# Shaping an antibody against a Hyphomicrobium response regulator

Our target is a response regulator from Hyphomicrobium.

Target sequence: MTGSDTKNPSPATVLIVEDSVLVRLAIAAYLRDCGYRVIEAASSDEGLIVLQQSATMIDILFSDADVAGALDAFSLCQWSRKNRPKTKIVMAASPKGAAVAAGKLCEEGPYLAKPYEPQAVEDYIRRLLAVQNIEESS

Starting antibody Fv, numbered sequentially along each chain: VH: EVQLQQSGAELVRPGSSVKISCKGSGYTFTSYSMNWVKQRPGQGLEWIGQIFPGADVTNYNGKFKGKATLTADKSSSTAYMQLSSLTSEDSAVYFCASTNYRLDYAIPFWGQGTSVTVSS VL: DIVLTQSPASLTVSLGQRATISCRASESVNVKSYSRLHWYQQKPGQPPKLLIYRASTLYSGIPARFSGSGSRTDFTLTINPVEADDVATYYCQQYSYSLLTFGGGTKLEIK

A model of the two together, with the target as the first chain:
């Protein structure tokens, strides 16, 4: 049953949060072909449930920048950063952006140990907000 | 029918705190964000922040960090905003306002407003 | 933060004429194929009332004489024809990256 419990690590688990069925299925299939374990969520609310209930580490939260649900995508990412700090966050603003991001994950591979940067989304948001001349803003 | 019912007017002293409530009915409270908006007399609308009651996630306008604290009670479908260290600058009408992704966070539902007067 | 600049600050028009209110964003407010830019009407002593969302979509129950246009950074609210009931202050609003901002408002009066 647990063929990965020897010296071989389990593949990284990606939680994809995307309300477009066609985009979600395409990205999920692509990442599965690369060897990732993929969990699909059609809304930020489903994504939150998965993050809260996981007995296993979600290694990558792959979220559309605009998803259905009570949470927006940045608020889901904020929850994840606070409560799941080891989870890498990948955000895409378009289907093309999602395809590019999925391609980069495939290049890294599901078993390659790279330092995850849990601050990436926060740093991205902070840079966008820096236009207001605050510098040290949140 | 969606209704947001806010607590009544407050007359408070400088340096004190006040807590305003906003009870939502006619919709699923945890499926919406609750926003708070300040409006001083004769002035425009100023967003304070929001809470997502389903996840207990808050986002604040940086101007109001340390001034406002947003909480929610899912069981009573009530959102709260506490304002601390009150000054005359905090005298305003405060609205609660609810929205979600279906309207791209346009705000269709507003409370009636709560007047807070800080008397020196 | 995205700054929304409305112009003019105050506008006086005759009944039956066309009123045009501008909102300019300091950076694009587009998300996917939509502009997350919304318009409100507020009368004294009342909460704001949603008129238009996604730049151009009329909210339920709002008369067709209200319309919106624009994308990315430049947006327009048009009231045509202006009626007496339209005396109010109008606000634009955006929501990006979990931050919500309002424009400064445009006061409409009838001469």

Every structure and every effect on binding that we discuss is computed, and none has been measured.

## The CDR-H2 and CDR-L3 loops

We begin with heavy-chain T58N + light-chain Y97D, made on the starting design, our first template. T58 only grazes the target's Q78, while Y97 rests against its F74. Predicted affinity for this variant goes down, and the model cannot place it with confidence. Trading an aromatic ring for a charge beside F74 is a plausible cost, but we cannot separate the edits.

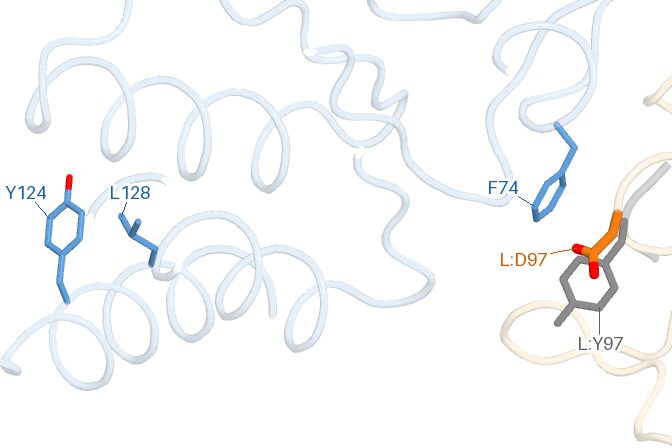
Light-chain Y97D, with the old side chain in gray, the new one in orange, and target F74, Y124 and L128 in blue. Here and below, any dashes link polar atoms that lie close in one sampled model; the text follows the consensus of the predictions, so the two can differ.

## CDR-H3 and CDR-H2 around target A70

Next comes heavy-chain Y105A, where the tyrosine lies against target D72. Per the calculation, this edit appears to boost binding, and it becomes the template. The alanine makes no lasting contact, but other residues do: heavy-chain N59 hydrogen-bonds to target K104, while light-chain E27 forms a salt bridge with target K96 and light-chain Y97 packs against it. Perhaps removing the ring lets the antibody settle differently.

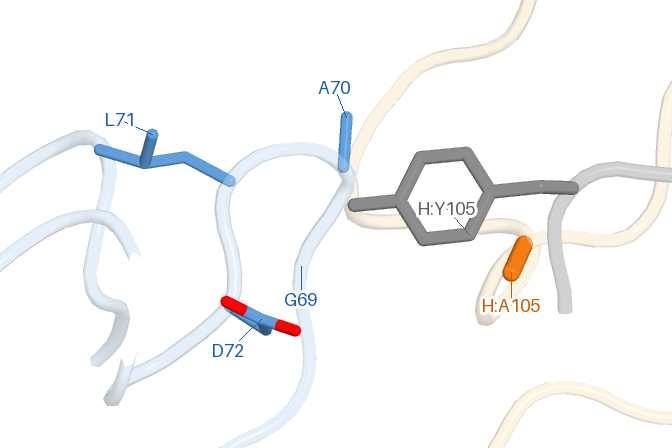
Heavy-chain Y105A beside target G69, A70, L71 and D72.

Now take heavy-chain F52M. The phenylalanine sits on target A70 and L71. Per the model, the edit probably lowers affinity sharply, and no reliable pose emerges. Methionine is hydrophobic too, so this patch may need the flat, rigid shape of a ring.

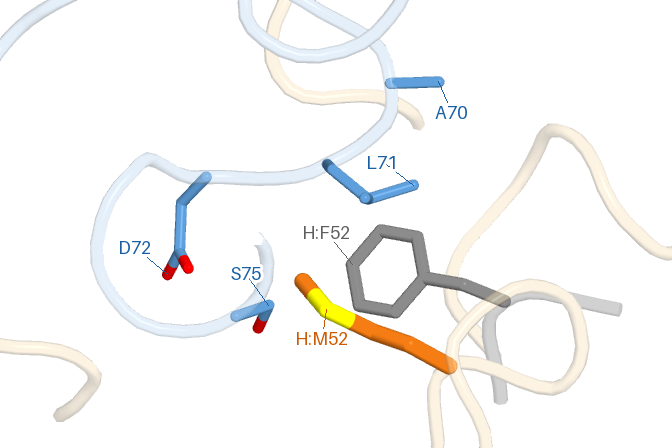
Heavy-chain F52M beside target A70, L71, D72 and S75.

The next round is V57I + L103G + A105Y + P108N, all in the heavy chain. V57 packs against target S75 and W79, and the other positions have no stable contact. In this variant, the modelled bond with the target is stronger than in the template, so we carry all these edits forward.

I57 now lies against target Q78 and W79, G103 brushes A68 and G69, and N108 stays out of contact. The restored Y105 packs on target A70 and D72 and hydrogen-bonds to the backbone of G69 and D72. So the tyrosine we just removed is back, and more engaged. A more flexible CDR-H3 may let it fit, though no single edit can take the credit.

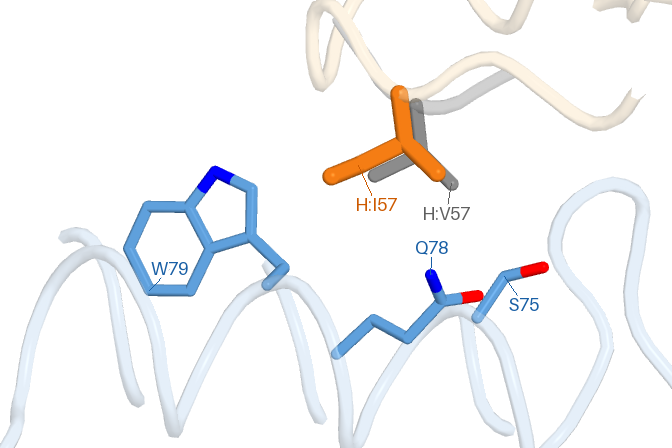
Heavy-chain V57I beside target S75, Q78 and W79.

## CDR-H2 and the light-chain loops

Consider heavy-chain F52V + A55V together with light-chain E27W + K32Y. F52 touches target A70 and L71, and A55 touches L71. E27 pairs with target K96, and K32 forms salt bridges with the acidic cluster of E18, D19 and D64. Predicted affinity falls.

The pose shifts. V52 keeps its neighbors, V55 moves onto target D45 and L48, and W27 finds no steady partner. Y32 hydrogen-bonds to target D64 and packs nearby, but a neutral ring cannot balance that cluster's charge. The lost salt bridges are a likely part of the cost.

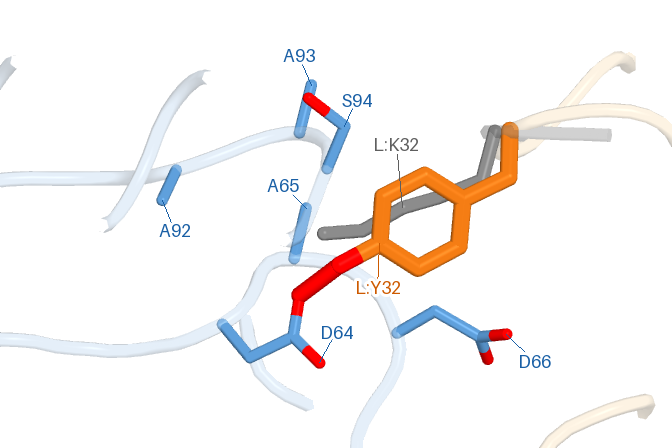
Light-chain K32Y near target D64, D66, A93 and S94, with the old binder laid onto the new pose.

Then we have heavy-chain A55M + light-chain Y97D. A55 rests on target L71, and Y97 now spreads across F74, K96, G97 and V100. In the simulation, the pair appears to compromise binding severely, and the complex has no trustworthy arrangement. Both variants carrying D97 fare poorly, which suggests that this largely nonpolar patch disfavors an acid, although that edit is never tested alone.

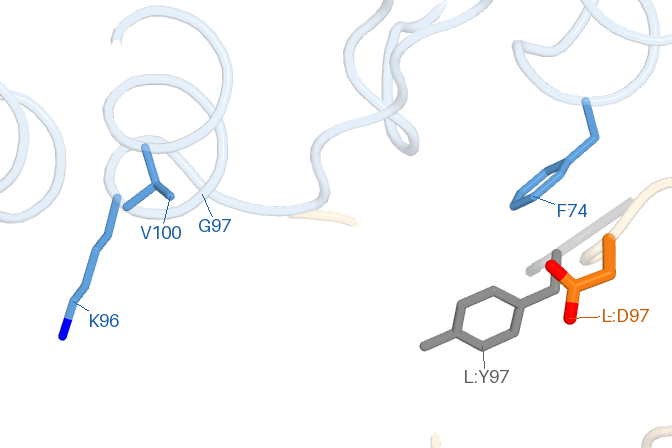
Light-chain Y97D beside target F74, K96, G97 and V100.

What about light-chain Y34N? This tyrosine has no persistent contact with the target. Per the model, the edit probably lowers affinity a great deal. The asparagine makes no contact either, yet the pose moves, and heavy-chain Y105 loses its hold on target A70 and the D72 backbone. We might infer that Y34 supports the binding loops indirectly.

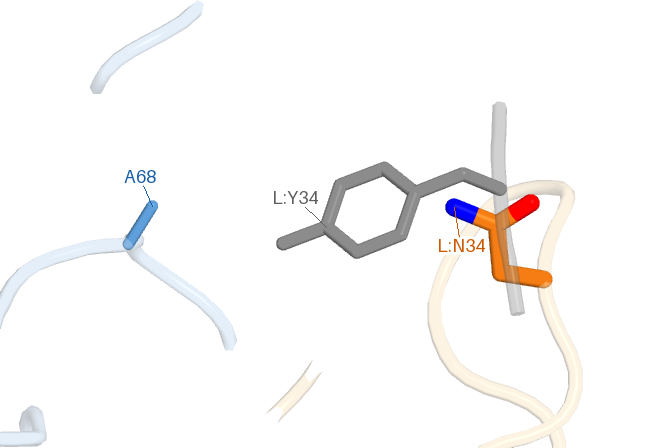
Light-chain Y34N near target A68.

## CDR-H2 and its neighbors

We turn to heavy-chain G54L, where the glycine backbone hydrogen-bonds to target Q52. In this variant, the computed bond with the target is about as strong as in the template, which we keep. The leucine only skims target L48, I49 and Q52. Heavy-chain I57 picks up target L48 and L71, while contacts elsewhere, including heavy-chain N59 to target K104, disappear. Gains and losses seem to cancel.

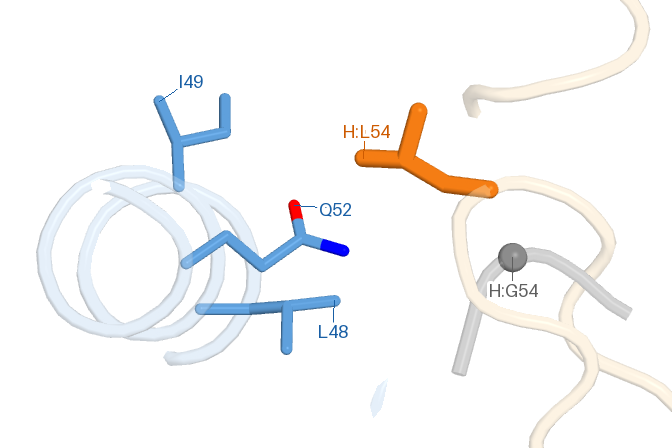
Heavy-chain G54L beside target L48, I49 and Q52.

The following round combines heavy-chain S31D + F52Y + G103N with light-chain V31N. S31 grazes target A70, F52 packs on A70 and L71, G103 skims A68 and G69, and V31 leans on D66. Predicted affinity goes down.

Y52 adds a hydrogen bond to target D45 and packing on L48, and both position 31 residues keep their neighbors. But N103 loses touch, the pose shifts, and heavy-chain Y105 leaves target A70. A new hydrogen bond need not mean a better interface, and we cannot tell which edit is responsible.

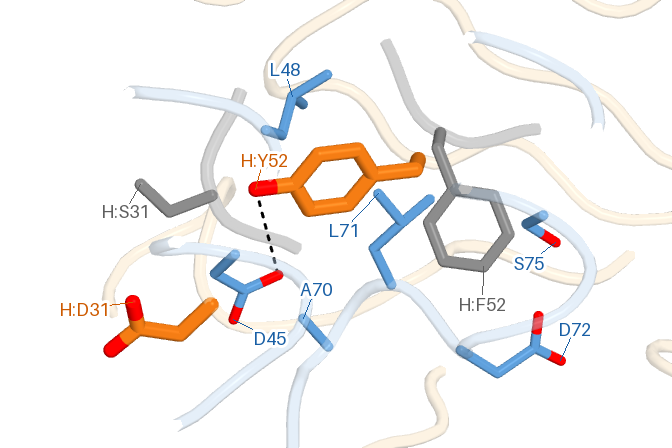
Heavy-chain F52Y and S31D near target D45, L48, A70 and L71.

Now try heavy-chain I57V + G103L + Y105L with light-chain V31P. I57 packs against target Q78 and W79, G103 brushes A68 and G69, Y105 grips the stretch from G69 to D72, and V31 touches D66. Per the calculation, this set appears to weaken binding greatly, leaving no credible pose. Leucine cannot supply the tyrosine's hydrogen bonds, and proline may distort CDR-L1, but either explanation is a guess.

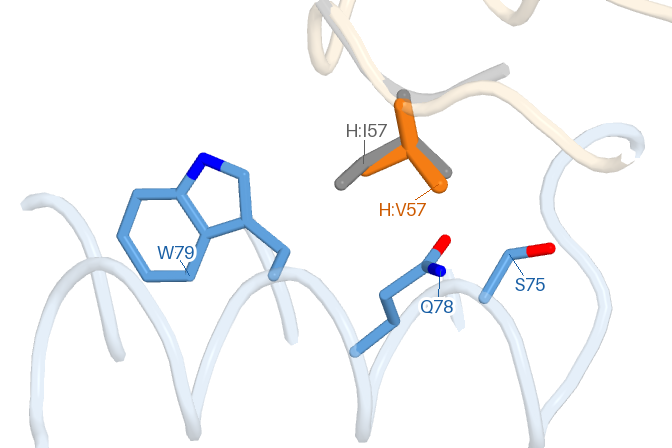
Heavy-chain I57V beside target S75, Q78 and W79.

## The CDR-L1 and CDR-L3 loops

We return to the light-chain tyrosine with no steady target contact, this time as Y34F. Per the model, the edit probably lowers affinity, though by less than asparagine does. F34 also stays clear of the target, and heavy-chain A55 loses its contact with target L71. Both ring and hydroxyl seem to matter, but the contacts do not show why.

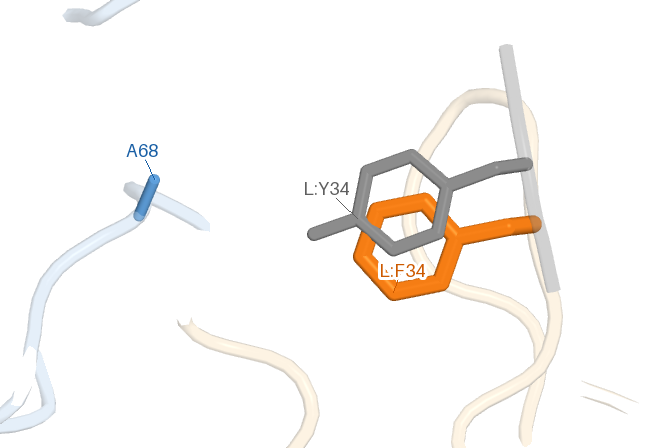
Light-chain Y34F near target A68.

Next is light-chain S98G. The serine hydrogen-bonds to target D72 through both its side chain and its backbone. In this variant, the predicted bond with the target is far weaker than in the template, and the pose becomes uncertain. Glycine removes the hydroxyl and loosens the backbone, so it may undermine both ways of holding D72.

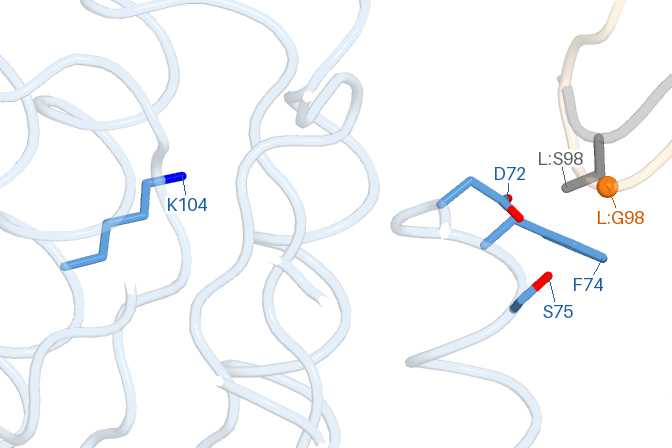
Light-chain S98G near target D72, F74, S75 and K104.

## The heavy-chain loops and CDR-L1

Our next pair is heavy-chain G54Q + A106E. G54 offers its backbone to target Q52, and A106 has no lasting contact. Predicted affinity goes up, and this becomes the template.

Q54 packs on target L48 and hydrogen-bonds to Q52, while heavy-chain F52 gains D45 and L48, and A55 trades L71 for L48. Glutamine seems to suit this spot, with a nonpolar stem for the leucine and an amide for Q52. E106 makes no steady contact, but it could still contribute indirectly.

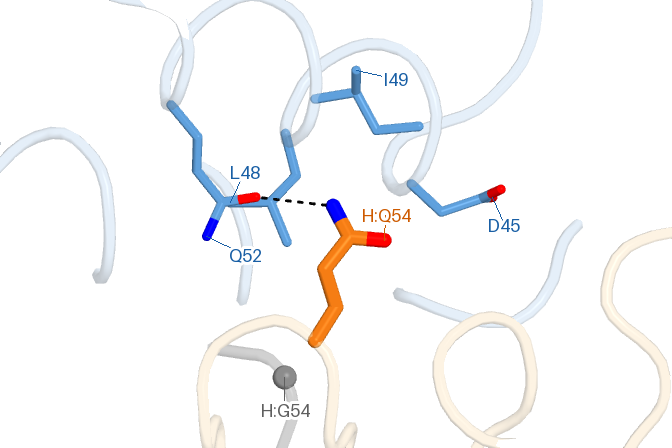
Heavy-chain G54Q beside target D45, L48, I49 and Q52.

From there we try heavy-chain S33R + Y105W. S33 just reaches target A70. Y105 now lies along target A68, G69, L71 and D72 and hydrogen-bonds to the backbone of V67 and L71. In the simulation, these edits appear to compromise binding badly, with no dependable pose. Both add bulk against the same target loop, so crowding is a reasonable suspicion.

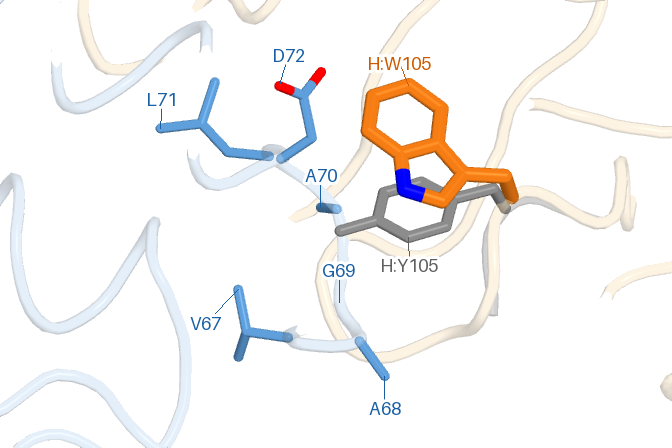
Heavy-chain Y105W along target V67 to D72, with the variant laid onto the earlier design's pose.

Now we change heavy-chain position 54 alone, with Q54V, replacing the glutamine that touches target L48 and Q52. Per the model, this probably reduces affinity substantially. Valine makes no stable contact, the pose shifts, and heavy-chain F52 lets go of target D45 and L48. Since glycine and leucine are tolerated here, the lost hydrogen bond is unlikely to be the whole story. Valine's branching next to the backbone may strain the loop.

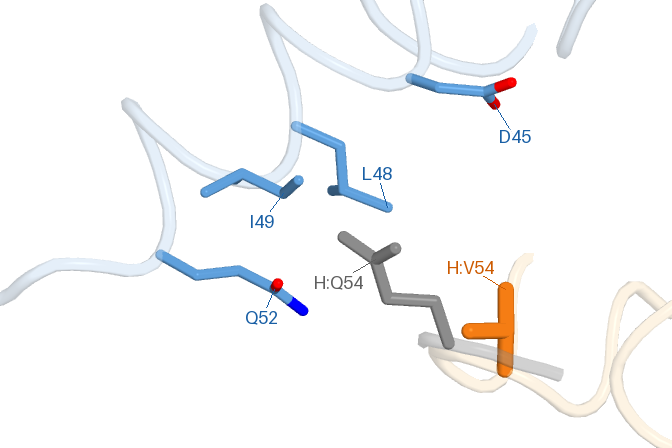
Heavy-chain Q54V beside target D45, L48, I49 and Q52.

Then comes heavy-chain N100H + light-chain R36F. N100 lightly touches target G69 and A70, and R36 hydrogen-bonds to the backbone of D66. In this variant, the modelled bond with the target is much weaker than in the template, and no convincing pose is found. Phenylalanine offers neither a hydrogen bond nor a positive charge to this acidic region, though the histidine may share the blame.

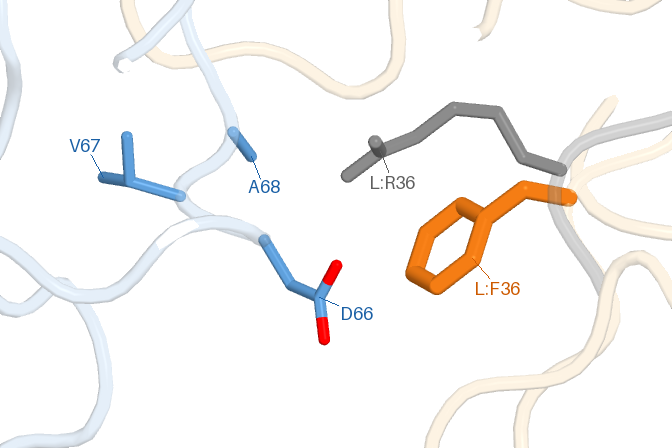
Light-chain R36F near target D66, V67 and A68, with the variant laid onto the earlier design's pose.

Consider heavy-chain Y105V, which replaces the ring lying along target V67 to D72. Predicted affinity drops. Valine keeps no steady contact, presumably because it is too short and lacks the hydroxyl. Recall that alanine helps here in the starting design: the tyrosine seems to earn its place only once it is seated against the target's backbone.

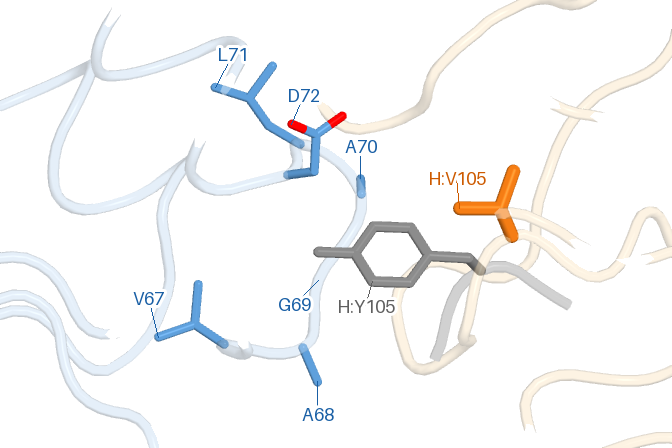
Heavy-chain Y105V along target V67 to D72.

## The whole interface

The best design overall is the G54Q + A106E template, which differs from the start by heavy-chain G54Q + V57I + L103G + A106E + P108N. It is predicted to bind far better than the starting design, with moderate confidence in the modelled interface.

Its sequence is: VH: EVQLQQSGAELVRPGSSVKISCKGSGYTFTSYSMNWVKQRPGQGLEWIGQIFPQADITNYNGKFKGKATLTADKSSSTAYMQLSSLTSEDSAVYFCASTNYRGDYEINFWGQGTSVTVSS VL: DIVLTQSPASLTVSLGQRATISCRASESVNVKSYSRLHWYQQKPGQPPKLLIYRASTLYSGIPARFSGSGSRTDFTLTINPVEADDVATYYCQQYSYSLLTFGGGTKLEIK

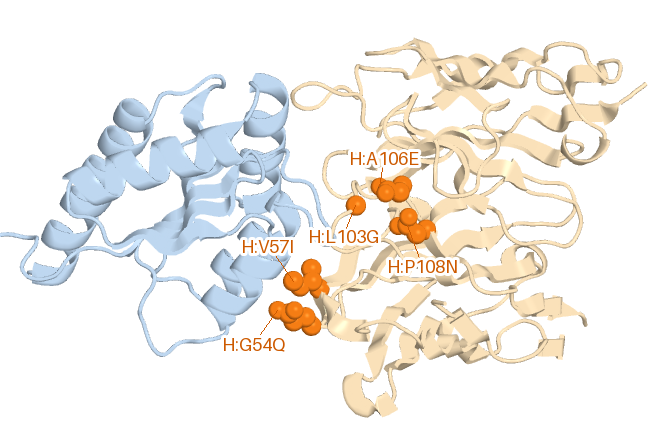
The final complex, with the target in pale blue, the binder in pale orange, and side chains that differ from the start as orange spheres.

So what does this target want? On its L48, L71 and W79 surface, the predictions favor nonpolar heavy-chain residues: a phenylalanine ring at 52, beside A55 and I57, with Q54 reaching to target Q52. Along target V67 to D72, they favor a CDR-H3 that bonds backbone to backbone through Y101 and G103 and has room to seat Y105.

In the light chain, the favored design offers positive K32 and R36 to the acidic region around target E18, D19, D64 and D66, and negative E27 to target K96. It holds target D72 with the hydroxyls of Y95 and S98, and covers F74 with aromatic Y97. Some of these preferences rest only on contacts or on grouped edits.

The predictions argue most directly against methionine at heavy-chain 52, valine at heavy-chain 54 or 105, and glycine at light-chain 98. Less certainly, they discourage an acid at light-chain 97 and extra bulk near target A70. They also favor leaving light-chain Y34 alone, even though it makes no steady contact with the target.